# Designing an antibody Fv against a bacterial DUF192 domain-containing protein

Target sequence: MLPTVKLGDQEVKLEVASSSEEIEHGLMYRTSMPETQGMVFLFHPHRPVAFWMYHTLISLDMLFVRDGKIVKICKQVPPCKSEDTSKCPTYPAESTIDVSEVIEVNGGYCDRHGVKEGDSVQFDFPSK

Starting Fv, numbered sequentially along each chain: VH: EVQLQESGAELVRPGTSVKMSCKAAGYNFKDLILGWVKQRPGHGLEWIGDIDTFFDTINYNEKFKGKATLTADTSSSTAYMQLSSLTSEDSALYYCARILVGRMSIRMYWGQGTLVTVSA VL: DIVMTQSPASLSASVGETVTITCRASENIRNLLTWYQQKQGKSPQLLVYNANRLEEGVPSRFSGSGSGTQFSLKINSLQPEDFGSYYCQHFKKRPYTFGTGTKLEIK

The predicted pose of the binder on its target:
């Protein structure tokens, strides 16, 4: 049973990435994802992060979360198709950001569903 | 975890070629980047090149173009490196390595190496 | 090509000491710096990636730091199994070159 979060006007089901291996794999190699699905990356304890899109094939919105609030959104982040990894930008650009979670959803989701920086998030993790 | 199985030691003559293999058991081979590294005693480590099996791209260090040829066979989950026109300078330990590209990092894990000895 | 320079080239130390090995890149490599340990007769083993992230299973007495062009590997309270060679490598752009190496020997 996947956890959920309300993001704007929709409830989104989230695959969970909590281990180092899961976090690093993320949504790489996916060719599509349903509109109301995404992935939550857990950083326990919180720490500075930056993501890139090397080997990621779909456009994503990246929502950087700290203490139950969206502190940064990178919108419509494109795949990086360069074989030269130095040409793949990181997100956020040229820095890191201290987060407890990152949420990834389809690119453009935040604009379509009214998700803004500063919005509260509350994850509904299933109990046993 | 993917384990790398490299082919055994080679004793070869100058002017010939050698082809070594690296089998990547336990993972989807198309999700791998496989690199090759040369180590000569007392000379450190040299990057030869790599193959990204997902995008079918091959990247050579310019120093090894014409010397090394990298190929991969997805059906057998095996990468190959061929060294041509062998000289004594090619006597070395050659590693295959798995590059694990992640959302925030690049990590690399090494095979056990293939010893090539070029002897007249 | 990015040139990676390690210092010192060799280092003698006693069990229980703390040592620091440095790696300098000829251009900014952000945090795309990796440290390996190579024991005699063995292949290199990953210690630290992304400059300061410890690989799973590596003892916490190892730590990495730095960004840009200057990086360090620190080993607190050396153990007998820590003696060997240490290499840095960057993953900024191809070719992914290595540092010159540091041999850590028992005093």
């Amino acid at each position: 049973m996947l956890p959920t979060v309300k993001l704007g006007d929709q409830e989104v089901k989230l695959e969970v990435a909590s281990s180092s291996e899961e976090i690093e794999h993320g949504l790489m190699y996916r060719t599509s994802m349903p509109e109301t699905q995404g992935m939550v990356f857990l950083f326990h304890p919180h720490r500075p992060v930056a993501f890139w899109m090397y080997h990621t094939l779909i456009s994503l919105d990246m929502l950087f979360v700290r203490d139950g609030k969206i502190v940064k959104i990178c919108k419509q982040v494109p795949p990086c198709k360069s074989e030269d990894t130095s040409k793949c930008p990181t997100y956020p650009a040229e820095s890191t950001i201290d987060v407890s979670e990152v949420i990834e959803v389809n690119g453009g989701y935040c604009d379509r569903h009214g998700v803004k920086e500063g919005d509260s998030v509350q994850f509904d993790f299933p109990s046993k | 975890e993917v384990q790398l199985q490299e082919s055994g030691a080679e004793l070869v003559r100058p002017g010939t070629s050698v082809k070594m293999s690296c089998k990547a058991a336990g993972y989807n081979f198309k999700d791998l980047i496989l690199g090759w590294v040369k180590q000569r005693p007392g000379h450190g480590l040299e990057w030869i090149g790599d193959i990204d099996t997902f995008f079918d791209t091959i990247n050579y260090n310019e120093k090894f173009k014409g010397k090394a040829t990298l190929t991969a066979d997805t059906s057998s989950s095996t990468a190959y490196m061929q060294l041509s026109s062998l000289t004594s300078e090619d006597s070395a330990l050659y590693y295959c390595a798995r590059i694990l590209v992640g959302r925030m990092s690049i990590r690399m894990y090494w095979g056990q190496g293939t010893l090539v000895t070029v002897s007249a | 090509d990015i040139v990676m320079t390690q210092s010192p080239a060799s280092l003698s130390a006693s069990v229980g000491e703390t040592v620091t090995i440095t790696c300098r890149a000829s251009e900014n490599i952000r945090n795309l710096l990796t440290w390996y340990q190579q024991k005699q007769g063995k292949s290199p083993q990953l210690l630290v990636y992304n400059a300061n992230r410890l690989e799973e299973g590596v003892p916490s007495r190892f730590s990495g730091s730095g960004s840009g062009t200057q990086f360090s590997l620190k080993i607190n309270s050396l153990q007998p199994e820590d003696f060997g060679s240490y290499y840095c490598q960057h993953f900024k752009k191809r070719p992914y070159t290595f540092g010159t190496g540091t041999k850590l020997e028992i005093k």

All structures and binding effects here are computed predictions, so experiments might show something different.

## The heavy-chain loops

### Round 1

Problem: How does the heavy-chain T53I/I106T variant stack up against the starting design on binding?

Solution: It is predicted to come out ahead, and becomes the current lead. Position 53, in CDR-H2, makes no lasting target contact as either residue. In CDR-H3, Ile106 rests against target Trp52, whereas the smaller Thr106 only grazes it. Heavy-chain Val101 now packs against that ring, while light-chain Lys92 loses a backbone hydrogen bond to target Thr85. The loop may settle better around Trp52, but neither change can be credited alone.

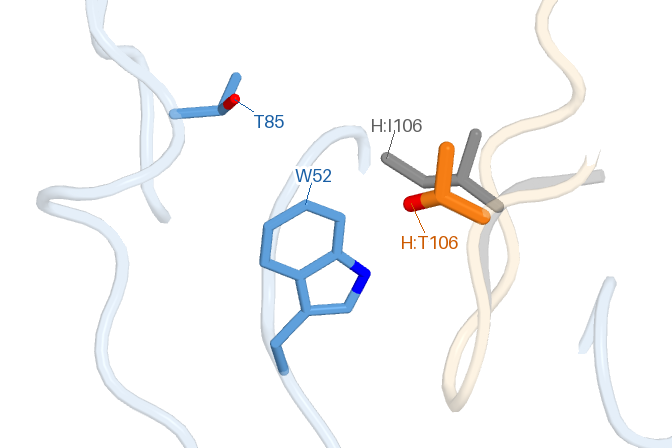
Heavy-chain I106T, with the old side chain gray, the new one orange, and target Trp52 and Thr85 blue. Here and below, any dashes link polar atoms that lie close in one sampled model; some don't hold up in repeat predictions, and the text doesn't count them.

### Round 2

Problem: Explain whether heavy-chain R103G gains or loses affinity compared with the current lead.

Solution: It loses a great deal of predicted affinity and is dropped. Arg103, in CDR-H3, hydrogen-bonds through its backbone to target Glu24 and Trp52. Its side chain lies against target Glu24, Met28 and Phe51, bonds to the Trp52 backbone and forms a salt bridge with target Glu104. The glycine variant cannot be placed reliably on the target, which suggests that this side chain is an anchor.

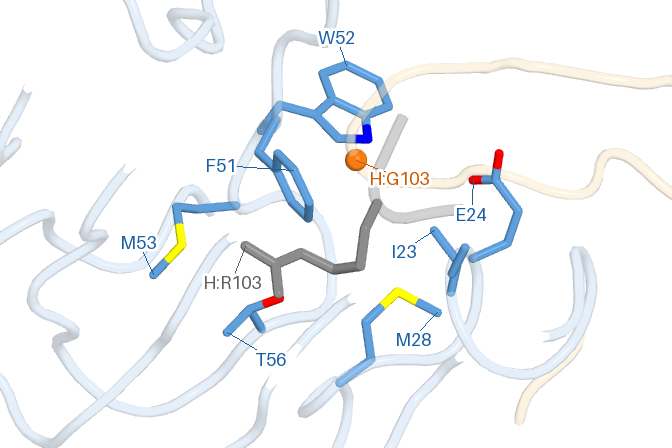
Heavy-chain R103G laid onto the earlier design's pose, with target Glu24, Met28, Phe51 and Trp52.

### Round 3

Problem: Would heavy-chain D31Y be likely to compromise the binder's hold on the target?

Solution: Unlikely; the hold is predicted to tighten, and this becomes the current lead. Asp31, in CDR-H1, touches target Tyr29, while Tyr31 reaches both Tyr29 and His25. An aromatic ring plausibly covers these two rings better than a short carboxylate can. Heavy-chain Tyr27 also gains contacts with target Glu21 and His25, and heavy-chain Arg98 forms a salt bridge with Glu21, although CDR-H2 gives up contacts with target Tyr54, His55 and Leu57.

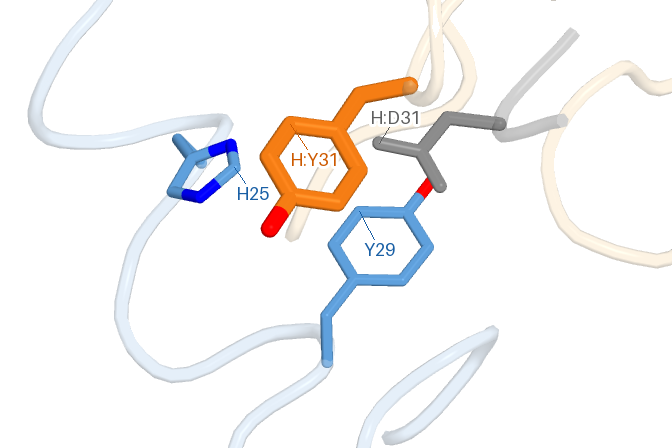
Heavy-chain D31Y beside target His25 and Tyr29.

## The light-chain loops and their heavy-chain neighbors

### Round 4

Problem: How does light-chain R53K compare with the current lead on binding?

Solution: It is roughly level in the prediction, so the lead stands. Arg53, in CDR-L2, sits near target Arg47, another positive charge. Lys53 has no persistent target contact. Separating like charges can help in principle, but this pairing appears to cost little.

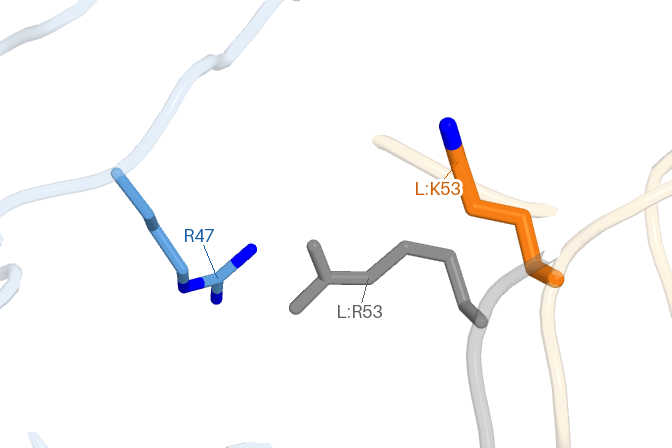
Light-chain R53K with target Arg47.

### Round 5

Problem: Does heavy-chain F54L/light-chain F91G gain or lose affinity relative to the current lead?

Solution: Neither; predicted affinity is conserved, and the pair is not kept. In CDR-H2, leucine leans on target Tyr29 as phenylalanine does. In CDR-L3, position 91 only brushes target Thr85 either way. The light chain gains contacts with target Trp52 and Ser86, while CDR-H3 loses some packing on target Trp52 and Ile23. Neither binder ring seems essential, though the changes could offset each other.

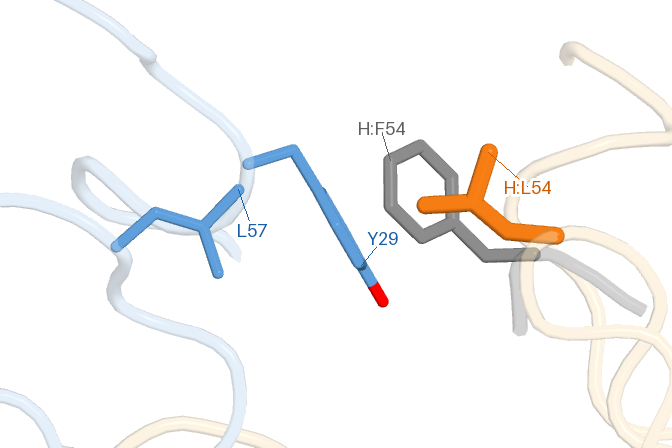
Heavy-chain F54L with target Tyr29 and Leu57.

### Round 6

Problem: Is heavy-chain R103V likely to compromise the hold on the target?

Solution: Yes, the modelled hold weakens, and arginine stays. Val103 preserves the backbone hydrogen bonds and still meets target Glu24, Met28 and Phe51. Its short, nonpolar side chain cannot supply the salt bridge to target Glu104 or the side-chain hydrogen bond to the target Trp52 backbone. Those losses probably explain the decline, while the remaining packing may explain why it is milder than with glycine.

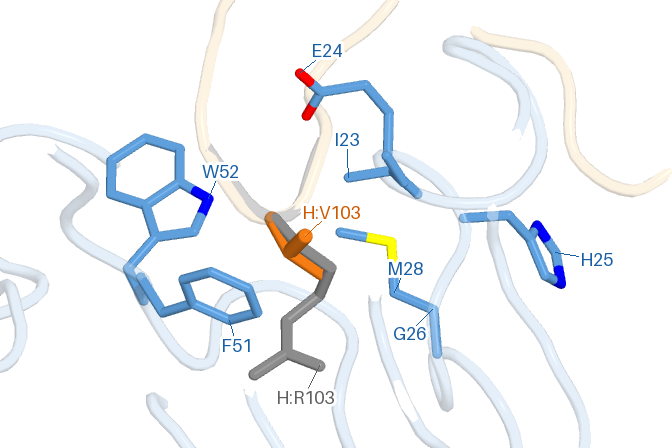
Heavy-chain R103V among target Glu24, Met28, Phe51 and Trp52.

### Round 7

Problem: How does light-chain K92P stack up against the current lead?

Solution: It is ahead on predicted binding and takes over as the lead. Lys92, in CDR-L3, rests on target Ser86. Pro92 keeps that contact and adds backbone hydrogen bonding to target Thr85. Proline has no amide hydrogen to donate, but its ring restricts the backbone and may hold a carbonyl in a useful orientation. Light-chain Leu32 and heavy-chain Thr106 also close in on target Trp52, and heavy-chain Met104 trades target Ile23 for Ala50.

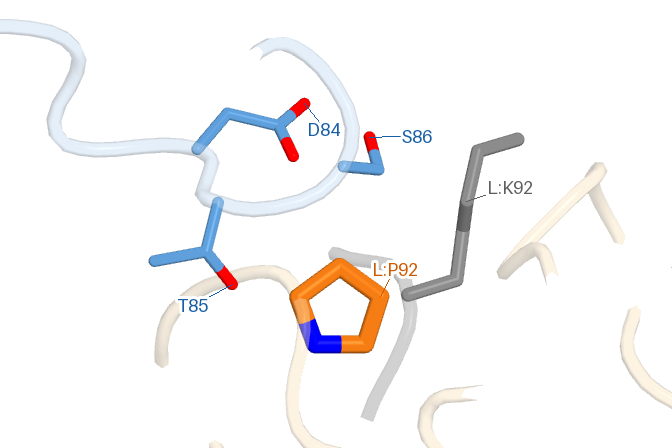
Light-chain K92P beside target Asp84, Thr85 and Ser86.

### Round 8

Problem: Explain whether light-chain K93R raises or lowers affinity compared with the current lead.

Solution: Neither; computed affinity is about the same, and lysine stays. Both residues lie against target Asp84 from CDR-L3, and arginine adds a salt bridge to it. The new ion pair brings no clear benefit, perhaps because it barely repays the cost of displacing water from the charges.

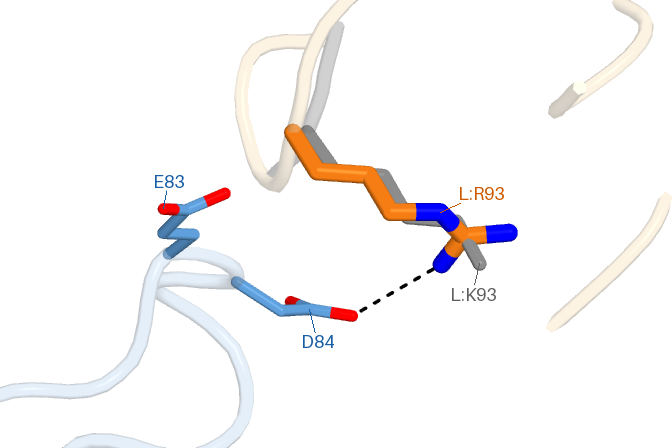
Light-chain K93R with target Glu83 and Asp84.

## Around the target's Glu24 helix

### Round 9

Problem: Would heavy-chain M104I be likely to compromise the binder's grip?

Solution: Unlikely; the grip is expected to stay the same, and the lead is unchanged. Met104, in CDR-H3, nestles against target Phe43, Val49, Ala50 and Phe51. Ile104 keeps both phenylalanine contacts and the backbone hydrogen bond to target Glu24, exchanging Val49 and Ala50 for target Ile23. Some light-chain contacts with target Thr85 and Ser86 fall away. The hydrophobic patch seems to accept either nonpolar shape.

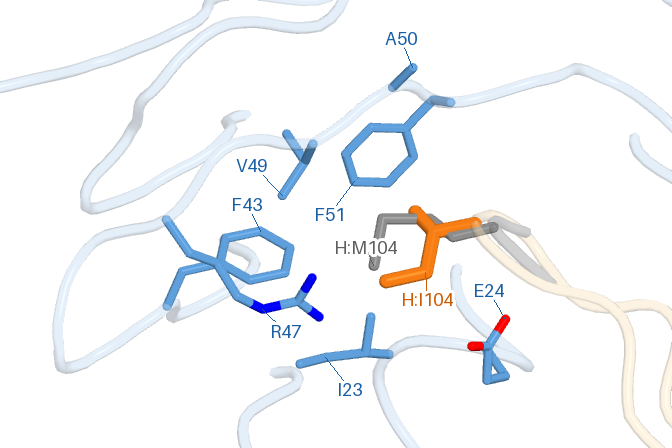
Heavy-chain M104I among target Ile23, Phe43, Val49, Ala50 and Phe51.

### Round 10

Problem: Where does heavy-chain Y27T stand against the current lead on binding?

Solution: It is predicted to be roughly level and is not adopted. Tyr27, in CDR-H1, hydrogen-bonds to target His25, whereas the shorter threonine only skims target Glu21. That hydrogen bond, which appears in round 3, therefore seems dispensable.

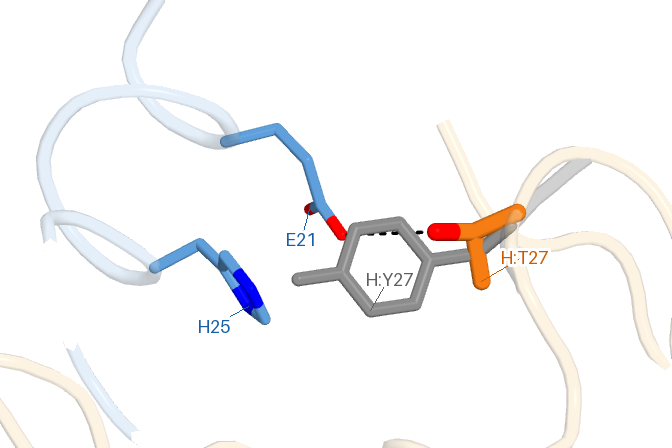
Heavy-chain Y27T with target Glu21 and His25.

### Round 11

Problem: Does heavy-chain G102H gain or lose affinity compared with the current lead?

Solution: It suffers a large predicted loss and is discarded. Gly102, in CDR-H3, makes a backbone hydrogen bond to target Trp52. His102 keeps it and presses against target Glu24, which loses a hydrogen bond from the heavy-chain Arg103 backbone and its salt bridge with heavy-chain Arg107. A new backbone bond from light-chain Phe91 to target Thr85 does not compensate. The added side chain probably crowds the loop against the helix.

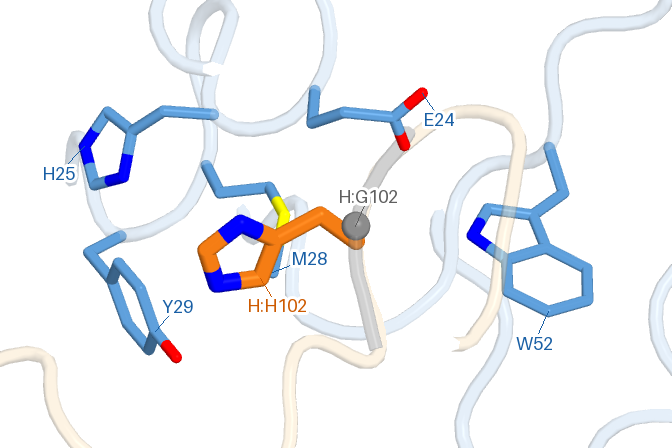
Heavy-chain G102H among target Glu24, His25, Met28, Tyr29 and Trp52.

### Round 12

Problem: Would heavy-chain R103M be likely to compromise the hold on the target?

Solution: Yes, a weaker hold is predicted, so the lead stands. Methionine is long and flexible, and retains the backbone bonds and the packing on target Glu24, Met28 and Phe51. Like valine, it lacks arginine's side-chain links to target Glu104 and the Trp52 backbone. Heavy-chain Met104 also loses touch with target Ala50. Length alone appears insufficient, pointing to arginine's charged, hydrogen-bonding tip as the missing feature.

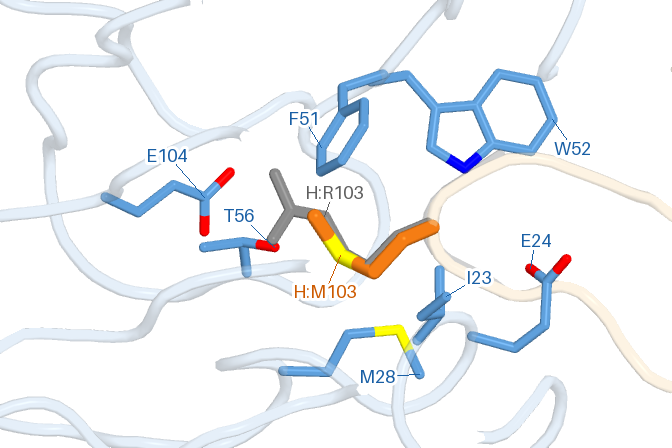
Heavy-chain R103M with target Glu24, Met28, Phe51, Trp52 and Glu104.

## CDR-H3 and the light-chain flank

### Round 13

Problem: How does light-chain R30K measure up to the current lead on binding?

Solution: The two are about even in the prediction, and arginine is retained. Arg30, in CDR-L1, lies against target Ser86 and hydrogen-bonds to the backbones of target Ser86 and Cys88. Lysine keeps the Ser86 interactions but not the Cys88 bond. Either long, positive donor seems adequate for this target loop.

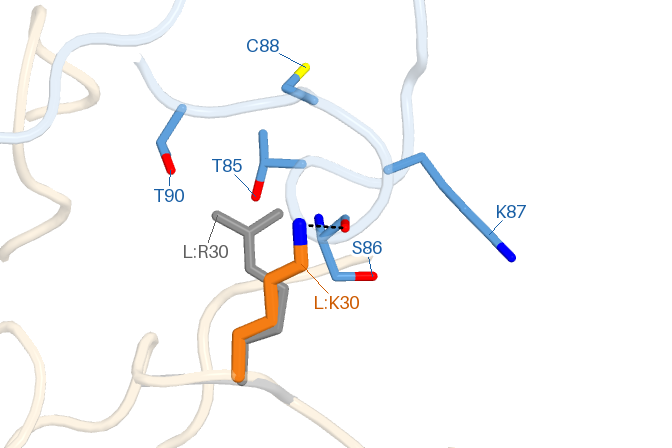
Light-chain R30K beside target Ser86, Lys87 and Cys88.

### Round 14

Problem: Explain whether heavy-chain G102F gains or loses affinity relative to the current lead.

Solution: Its computed affinity falls sharply, and glycine stays. Like histidine, phenylalanine keeps the backbone bond to target Trp52 and adds contact with target Glu24. Heavy-chain Leu100 loses its packing on Glu24, heavy-chain Arg98 its salt bridge with target Glu21, and heavy-chain Phe55 its contact with target Tyr29. New contacts with target Thr56, Leu57 and Thr85 do not make up for it. Both rings tried here fare poorly, suggesting too little room or a backbone shape that favors glycine.

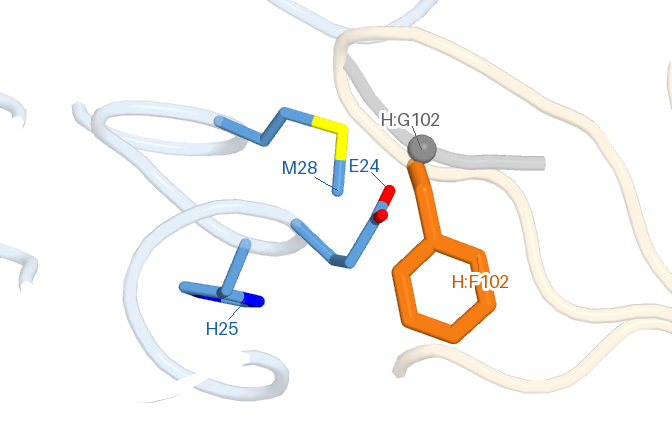
Heavy-chain G102F with target Glu24, His25 and Met28.

### Round 15

Problem: Is heavy-chain R107S likely to compromise the binder's hold?

Solution: No; the modelled hold stays about the same, and the change is not kept. Arg107, in CDR-H3, hydrogen-bonds to target Ser20 and forms a salt bridge with target Glu24, while serine maintains no target contact. The contacts do not explain this tolerance. It does suggest that losing the same bridge is not the main cause of the decline in round 11.

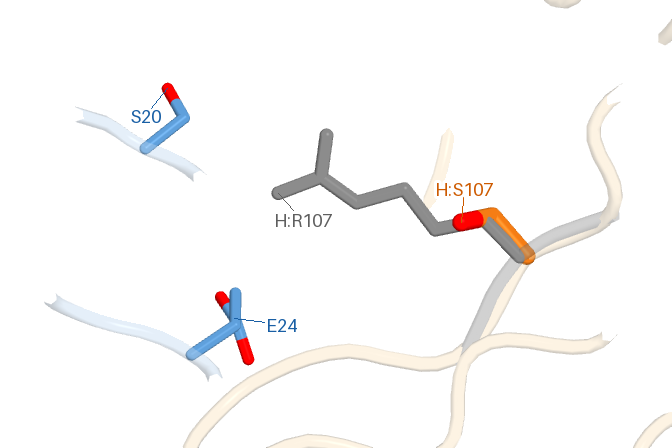
Heavy-chain R107S with target Ser20 and Glu24.

### Round 16

Problem: How does light-chain R53P stack up against the current lead?

Solution: Predicted binding is roughly level, so the lead stands. Arg53 by now touches target Arg47 despite their like charges. Proline removes both the contact and the charge pairing, and light-chain Phe91 gains a backbone hydrogen bond to target Thr85. Together with the lysine result, this suggests that the position contributes little.

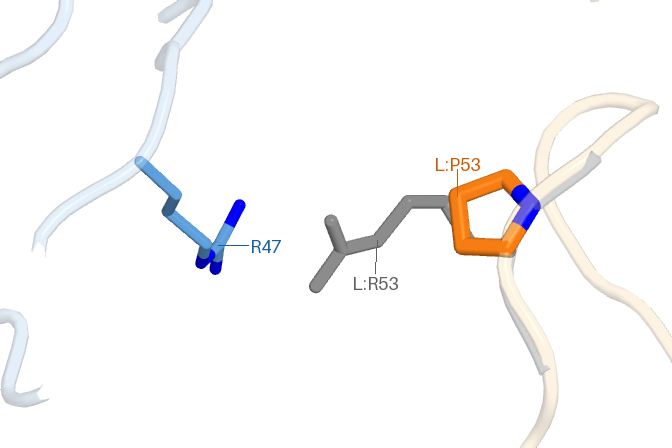
Light-chain R53P with target Arg47.

## The whole interface

The best design carries heavy-chain D31Y/T53I/I106T and light-chain K92P. It is predicted to bind far better than the starting Fv, and its interface is modelled with confidence.

Its sequence: VH: EVQLQESGAELVRPGTSVKMSCKAAGYNFKYLILGWVKQRPGHGLEWIGDIDIFFDTINYNEKFKGKATLTADTSSSTAYMQLSSLTSEDSALYYCARILVGRMSTRMYWGQGTLVTVSA VL: DIVMTQSPASLSASVGETVTITCRASENIRNLLTWYQQKQGKSPQLLVYNANRLEEGVPSRFSGSGSGTQFSLKINSLQPEDFGSYYCQHFPKRPYTFGTGTKLEIK

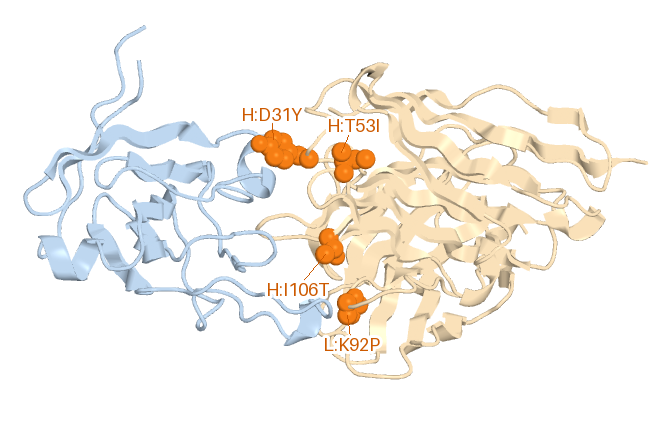
The final complex, with the target pale blue, the binder pale orange and the side chains that differ from the start as orange spheres.

The predictions favor a binder built around heavy-chain positions 102 to 104, whose backbone bonds to target Glu24 and Trp52. They favor glycine at 102 and arginine at 103, which combines packing on target Met28 and Phe51 with a salt bridge to target Glu104. At heavy-chain 104, nonpolar methionine and isoleucine serve similarly against target Phe43 and Phe51.

Around this core, they favor an aromatic tyrosine at heavy-chain 31, against target His25 and Tyr29, and a rigid proline at light-chain 92, beside target Thr85 and Ser86. Heavy-chain Ile53 and Thr106 are supported only as a pair. Heavy-chain 27 and 107 and light-chain 30, 53 and 93 tolerate the changes tried, so an extra hydrogen bond or salt bridge there need not improve predicted binding. The changes to avoid are bulky rings at heavy-chain 102 and uncharged replacements for heavy-chain Arg103, above all the removal of its side chain.